# Designing an antibody Fv against a DtxR-family repressor

This site posed a problem of mixed chemistry. A binder had to cover small hydrophobic side chains and tyrosine rings on helices, a loop and nearby strands, while accommodating the lysines, arginine and glutamates scattered among them. The target was an iron (metal) dependent repressor of the DtxR family from Eubacteriales, possibly just one domain of the protein. All structures and binding outcomes here came from prediction, not measurement.

Target sequence: MHSNESAEDYLEAILVLGTKLPVVRSVDVSNELGYKKSSVSIAMKNLREKKYITMTDAGYIYLTEEGKKIAESVYERHQFFTNILQELGVSKEIASKDACRIEHVISQESFEAIKNHFKK

Starting Fv: VH: QVQLVQSGAEVKKPGASVKVSCKASGYSFTLYLIGWFRQAPGQGLEWIGDIHLYFDEINYNEIFKGKATMTADTSTNTAYMELSSLRSEDTAVYYCSRKGDNGQPEYWGQGTLVTVSS VL: DIQMTQRPDSLSASVGDRVTMSCKSSQSLYSSDYNINFLTWYQQKPGQPPKLLIYWASNRASGVPDRFSGSGSGTDFTFTISSLQPEDIATYYCQNNLNNRFTFGQGTKVEIK

Computed backbone of the complex, before any changes:
Amino acid sequence: MHSNESAEDYLEAILVLGTKLPVVRSVDVSNELGYKKSSVSIAMKNLREKKYITMTDAGYIYLTEEGKKIAESVYERHQFFTNILQELGVSKEIASKDACRIEHVISQESFEAIKNHFKK
Amino acid sequence: QVQLVQSGAEVKKPGASVKVSCKASGYSFTLYLIGWFRQAPGQGLEWIGDIHLYFDEINYNEIFKGKATMTADTSTNTAYMELSSLRSEDTAVYYCSRKGDNGQPEYWGQGTLVTVSS
Amino acid sequence: DIQMTQRPDSLSASVGDRVTMSCKSSQSLYSSDYNINFLTWYQQKPGQPPKLLIYWASNRASGVPDRFSGSGSGTDFTFTISSLQPEDIATYYCQNNLNNRFTFGQGTKVEIK
């Protein structure tokens, strides 16, 4: 079960695309995630209603303060698990894939515990 | 918060190479693009290229292809820019930069003076 | 690459004066895909890196005083200091990054009489 899994994927995508593009549009998110345009459109509406993003009349997507905090947290978890799996000998390709899957199923409590155990 | 600290000034002879470092702190290093620029004495800025670790993308200004090499070390949060086959016209202050939320270079290192003289 | 030409190369004005300078690009900096003019203004003081003042032709960056403003579109852009202050002595640069390629103007040096 993934209560906010797809929302977190969208927010992370908007965050990382924003570091590359001047503004982020739904088509950019669709291309990055490989999702259908109709699915992305519905997701953007839902994120807007939750106040994690704003959208201009031209369709430009901006993270709110709260949306950015969530996106940054998701990005941190993804990078952490990718690095840990690679340190344990997992190939880069598999580590990144599995990190993405782990991020969506793990609680914040468990993440903090694992992070503290591997604390440098 | 966001801080970019560059290596110190260098004096080189023509034909040599130089490697300038840019240590980043205060943000997730792999998330943001690092750009490199230079400024010759008394002149404007010139874009060398940029590197985006998340997207695994490296883009060079055409005039620096084959002359500049950008790399990064994620274990030390440090970006590098190496110039080869130095000439006197390569004398400049070299800057690293990270984009702000507005999509433009907003955070800058303090600059590294590279002097090429015979 | 898109050539950026600034006018004048230098100017001298009194504290409190309105100061205006121009930037012309060899091609339009307007992107219809984004509805943005990709024109940025920087301030640079001797021995310091550039400081971002205006992005997308007219948007003031966070913490930049209201006396700094930008306007224009396409190929013709203007930067204005409404009331020149002593701390505004600097060289001002325009920059384009249309298509993710950066080019800068040669700069306009501002001095106080």

Binder residues are marked HC (heavy chain) or LC (light chain), and unmarked residues belong to the target. Numbering runs sequentially along each chain and follows no antibody scheme.

In the starting model, the heavy chain lay across the helical surface around Leu15, Val16, Thr19, Lys20 and Tyr75. The light chain met the loop bearing Pro22, Val23 and Arg25. Each design was made from the running best and compared with it.

## 1. HC Phe55→Tyr

Per the model, HC Phe55→Tyr probably left affinity about unchanged. In CDR-H2, the phenylalanine had rested against Val16 and Lys20, and tyrosine did the same. Either ring can cover a valine and the hydrocarbon stem of a lysine, and the added hydroxyl found no steady partner. The starting design remained the running best.

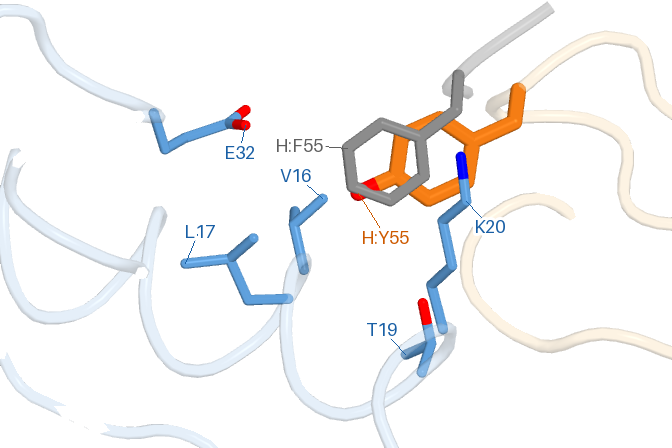
HC Phe55→Tyr near Val16, Thr19 and Lys20, with the old side chain in gray, the new one in orange and target residues in blue. In every panel, a dashed line is a polar contact in that particular model; the description keeps to bonds found in a majority of the models.

## 2. HC Ser28→Asn / HC Leu33→Tyr / HC Asp101→Asn

HC Ser28→Asn / HC Leu33→Tyr / HC Asp101→Asn yielded a binder predicted to grip the target more firmly than the running best. In CDR-H1, HC Asn28 leaned on Tyr75 as the serine had. HC Leu33 had only grazed Thr19, whereas the longer tyrosine lay against Lys20. In CDR-H3, HC Asn101 gave up the aspartate's salt bridge to Lys68 and made no lasting contact in its place.

The new packing may have helped, and the salt bridge was evidently dispensable in this combination, but the gain could not be assigned to any one mutation. All three were carried forward.

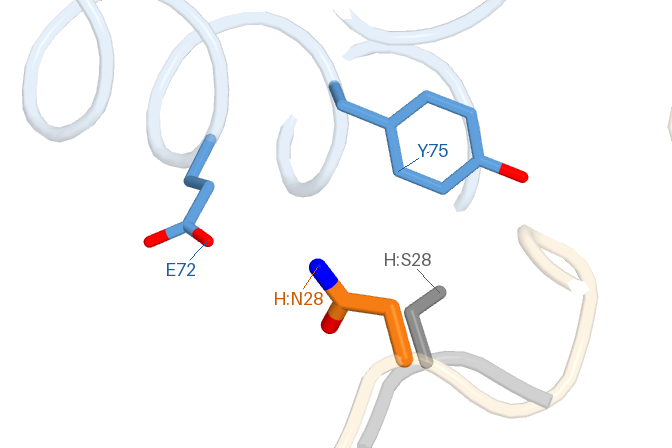
HC Ser28→Asn beside Glu72 and Tyr75.

## 3. HC Phe55→Met / LC Asp33→Gln / LC Trp56→Tyr

The HC Phe55→Met / LC Asp33→Gln / LC Trp56→Tyr mutant looked like a large step backward in predicted binding. Its contacts did little to explain why. HC Met55 still met Val16 and Lys20, LC Gln33 in CDR-L1 kept a backbone hydrogen bond to Arg25, and LC Tyr56 in CDR-L2 still touched Pro22. HC Tyr54 even added contact with Gln79.

Replacing a flat ring with a flexible chain, removing a negative charge near an arginine, or shrinking an aromatic could each have contributed. None of the mutations was kept.

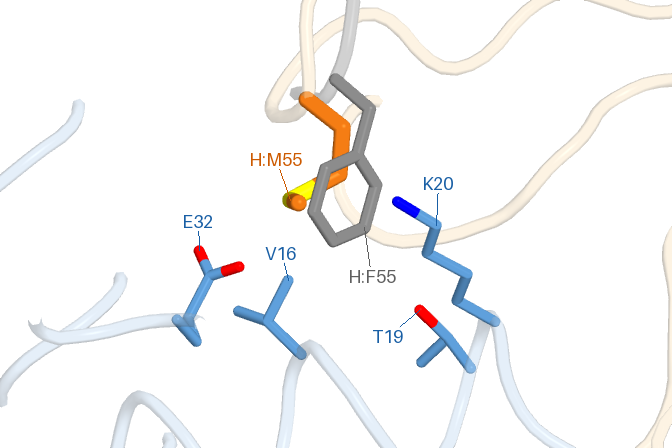
HC Phe55→Met near Val16, Thr19 and Lys20.

## 4. LC Asn97→Thr

According to the model, LC Asn97→Thr probably did not alter affinity appreciably. Neither small polar side chain at this CDR-L3 position made steady contact with the target. Elsewhere, a salt bridge appeared between LC Asp33 and Arg25, without any clear benefit. The running best stayed as it was.

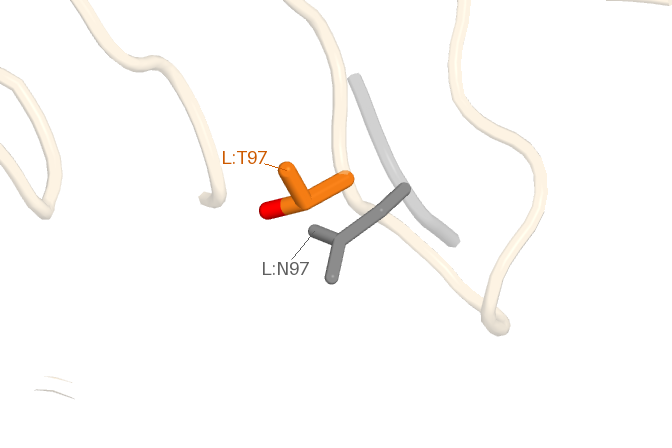
LC Asn97→Thr, with no target residue close enough to be drawn.

## 5. HC Pro105→Gly

HC Pro105→Gly gave a binder expected to hold the target more tightly than the running best. This CDR-H3 position had no lasting contact with the target before or after, so the effect was presumably indirect. Proline restricts the backbone and glycine frees it, which may have let the loop settle more favorably.

The salt bridge from LC Asp33 to Arg25 appeared again, but it had brought no gain in design 4 and was therefore a weak explanation. The glycine was carried forward.

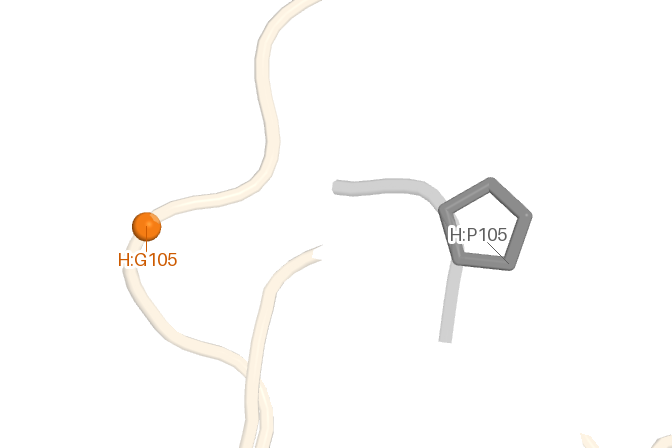
HC Pro105→Gly, with the old binder laid onto the new pose and no target residue near enough to be drawn.

## 6. HC Asn28→Ser

The HC Asn28→Ser mutant looked like a wash in the prediction. The restored serine sat against Tyr75 just as asparagine had, so either small polar residue seemed adequate. This suggested that the gain in design 2 owed more to the changes at HC 33 or HC 101. The running best kept HC Asn28.

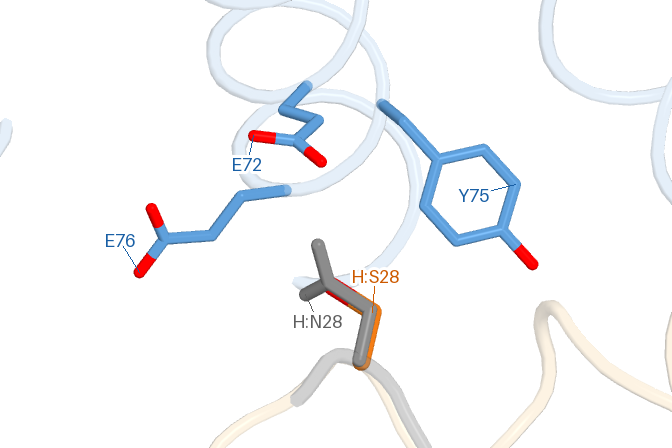
HC Asn28→Ser near Glu72, Tyr75 and Glu76.

## 7. HC Leu31→Pro

Per the model, HC Leu31→Pro probably lowered affinity. From CDR-H1, the leucine had reached Leu15, Val16, Thr19 and Tyr75, bridging two target helices. Proline retained the backbone hydrogen bond to Thr19 and the contact with Tyr75, but lost the rest of that packing.

HC Asn28 gained hydrogen bonds to Glu72 and contact with Glu76, yet these polar additions apparently could not replace the hydrophobic fit. The leucine stayed.

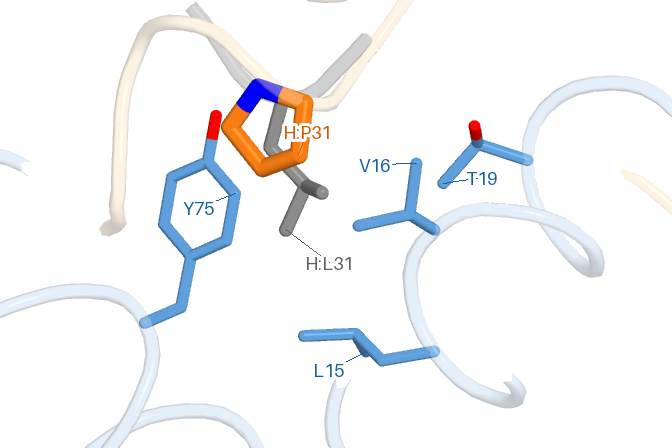
HC Leu31→Pro among Leu15, Val16, Thr19 and Tyr75.

## 8. HC Tyr54→Trp

HC Tyr54→Trp produced a binder with a weaker predicted grip than the running best. The CDR-H2 tyrosine had lain against Val16 and Tyr75. Tryptophan kept those partners and extended to Glu12, His78 and Gln79.

Touching more of the target thus brought no advantage. The added neighbors were polar, and covering them with a largely nonpolar ring may have cost them water without supplying hydrogen bonds. The mutation was dropped.

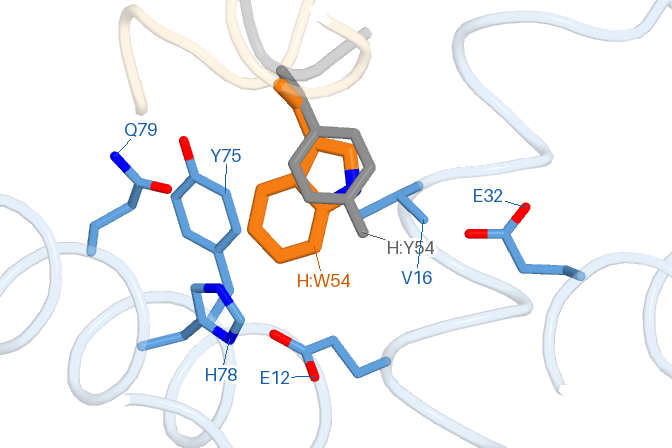
HC Tyr54→Trp with Glu12, Val16, Tyr75, His78 and Gln79.

## 9. HC Thr30→Phe

In the model, the HC Thr30→Phe mutant looked like a major setback. The CDR-H1 threonine had hydrogen-bonded to Tyr75, which phenylalanine's side chain could not do. The ring pressed against Tyr75 and Gln79 instead.

Its bulk seemed to displace the loop: HC Asn28 left Tyr75, and HC Leu31 lost both its packing and its backbone hydrogen bond with Thr19. New contacts from HC Tyr32 to Glu72 and from HC Tyr33 to Thr19 did not compensate. The threonine was retained.

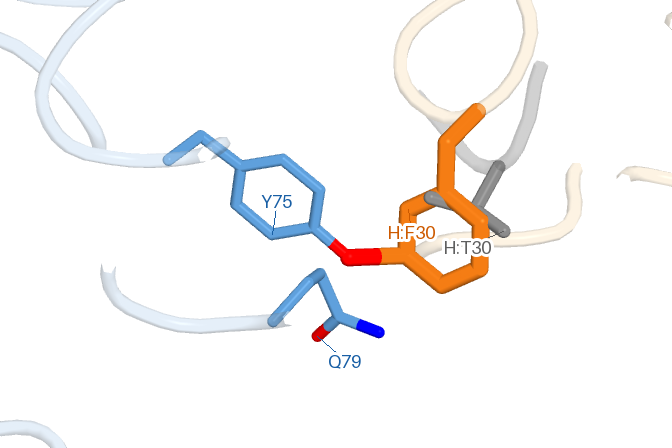
HC Thr30→Phe beside Tyr75 and Gln79.

## 10. HC Tyr32→Arg / LC Asp33→Glu / LC Trp56→Phe

The model indicated that HC Tyr32→Arg / LC Asp33→Glu / LC Trp56→Phe probably reduced affinity. HC Arg32 still met Thr19 from CDR-H1, but placed a positive charge near Lys68. LC Glu33 preserved the salt bridge to Arg25 while losing the backbone hydrogen bond. LC Phe56 reached Pro22 but not Val23, whereas tryptophan had covered both. HC Tyr33 also came away from Lys20.

Charge repulsion and poorer coverage of the target loop were both plausible causes, and the design could not separate them. The running best was unchanged.

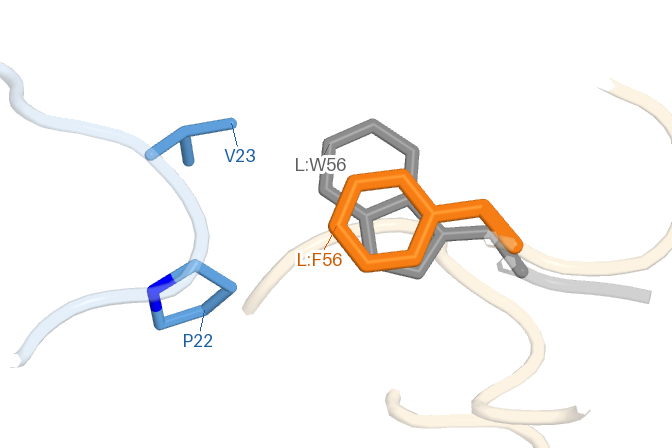
LC Trp56→Phe next to Pro22 and Val23.

## 11. HC Asn101→Met

HC Asn101→Met yielded a binder computed to grip more firmly than the running best. By this stage the asparagine was hydrogen-bonded to the backbone of Gly18. Methionine exchanged that bond for packing against Leu15, Gly18 and Thr19. Glycine leaves an open patch on a helix, and a long, flexible, nonpolar side chain probably suited lying across it to reach the leucine.

Neighboring HC Asn102 gained contact with Tyr62, while HC Tyr33 left Lys20 and LC Trp56 left Pro22. The methionine was carried forward.

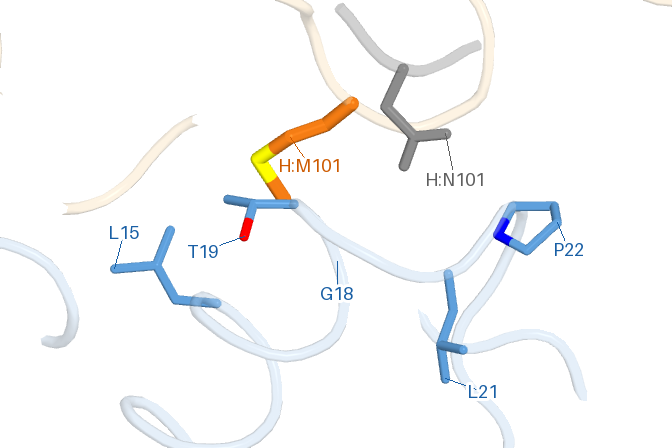
HC Asn101→Met near Leu15, Gly18 and Thr19.

## 12. HC Phe55→Val

The HC Phe55→Val mutant looked far weaker in the prediction. The short, branched valine still touched Lys20 but no longer reached Val16. HC Glu57 also lost its salt bridge to Lys20, and HC Met101 lost Leu15. Contacts gained elsewhere with Tyr75, His78 and Pro22 did not offset this.

Tyrosine had been tolerated here, and methionine had been part of a much weaker design, so an aromatic ring seemed the best fit. The phenylalanine stayed.

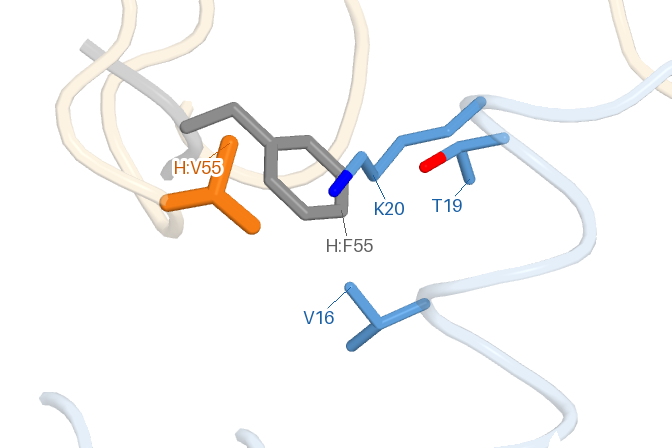
HC Phe55→Val near Val16, Thr19 and Lys20.

## 13. LC Tyr34→Phe

Per the model, LC Tyr34→Phe probably made little difference to affinity. Both rings at this CDR-L1 position lay against Pro22, Val23 and Arg25. The hydrogen bond to Tyr60 involved backbone and survived removal of the hydroxyl, suggesting that the ring was the useful part of the side chain. The running best kept tyrosine.

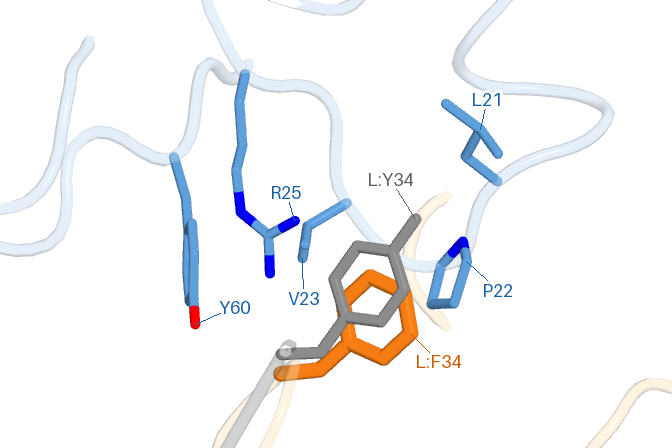
LC Tyr34→Phe with Pro22, Val23, Arg25 and Tyr60.

## 14. HC Asn28→Gly / LC Asp33→Glu / LC Asn35→Asp

HC Asn28→Gly / LC Asp33→Glu / LC Asn35→Asp gave a binder predicted to hold less firmly than the running best. Lacking a side chain, HC Gly28 only brushed Tyr75. LC Glu33 again kept the salt bridge to Arg25 but lost the backbone hydrogen bond. LC Asp35 in CDR-L1 remained marginal to Tyr60, as asparagine had been, and its charge found no partner.

Any of these could have contributed. Glutamate at LC 33 had now featured in two weaker designs, though never alone. The mutations were discarded.

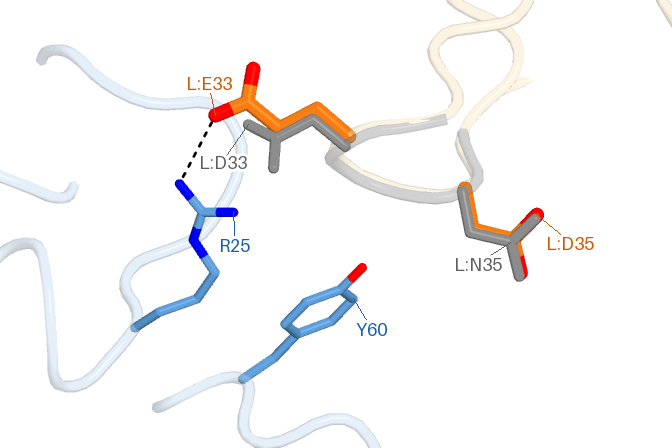
LC Asp33→Glu / LC Asn35→Asp near Arg25 and Tyr60.

## 15. HC Thr30→Asn / HC Leu31→Phe / HC Met101→Val

The HC Thr30→Asn / HC Leu31→Phe / HC Met101→Val mutant looked like a steep decline in modelled binding. HC Asn30 kept the hydrogen bond to Tyr75, packed against it and added a bond to Gln79. HC Phe31 retained leucine's other contacts but no longer packed against Thr19. The shorter HC Val101 met Gly18 and Thr19 without reaching Leu15.

HC Tyr33 regained Lys20, and LC Trp56 regained Pro22. A poorer fit around Leu15 and Thr19 may have outweighed these additions, although no mutation was isolated. None was kept.

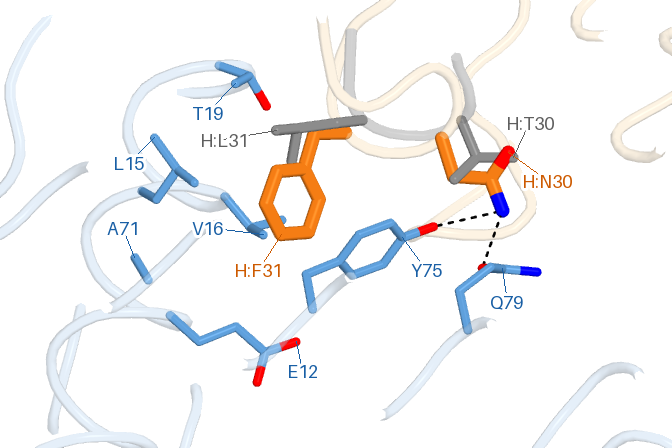
HC Leu31→Phe / HC Thr30→Asn near Leu15, Val16, Thr19, Tyr75 and Gln79.

## The best design and what the target wanted

Design 11 was the best overall, with a confidently modelled interface and far better predicted binding than the start. Its net mutations were HC Ser28→Asn / HC Leu33→Tyr / HC Asp101→Met / HC Pro105→Gly.

Final Fv: VH: QVQLVQSGAEVKKPGASVKVSCKASGYNFTLYYIGWFRQAPGQGLEWIGDIHLYFDEINYNEIFKGKATMTADTSTNTAYMELSSLRSEDTAVYYCSRKGMNGQGEYWGQGTLVTVSS VL: DIQMTQRPDSLSASVGDRVTMSCKSSQSLYSSDYNINFLTWYQQKPGQPPKLLIYWASNRASGVPDRFSGSGSGTDFTFTISSLQPEDIATYYCQNNLNNRFTFGQGTKVEIK

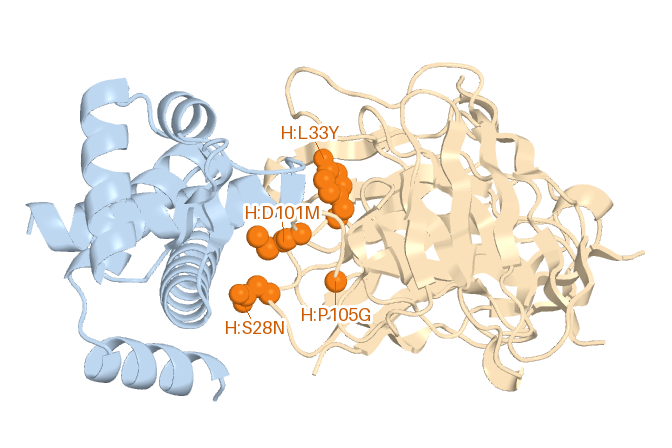
The final complex, with the target in pale blue, the binder in pale orange and the side chains that differ from the start as orange spheres.

The predictions favored well-fitted nonpolar side chains on the helical patch around Leu15, Val16, Gly18, Thr19 and Tyr75: leucine at HC 31, methionine at HC 101, tyrosine at HC 54, and phenylalanine or tyrosine at HC 55. Alongside these, they favored threonine at HC 30 to hydrogen-bond with Tyr75, and accepted serine or asparagine at HC 28. Glycine was preferred to proline at HC 105, away from the target. HC His52 bonding to Thr19 and HC Glu57 pairing with Lys20 completed this region but were never varied.

On the target loop, either tyrosine or phenylalanine served at LC 34. Aspartate at LC 33 facing Arg25 and tryptophan at LC 56 against Val23 looked worth keeping, although their replacements were tried only in combinations.

The predictions argued against shortening HC 31 or HC 55, placing a bulky ring at HC 30, enlarging HC 54 and, less certainly, putting positive charge near Lys68. Extra contacts toward Glu72, His78 and Gln79 never came with a predicted gain, whereas closer coverage of the central hydrophobic patch did.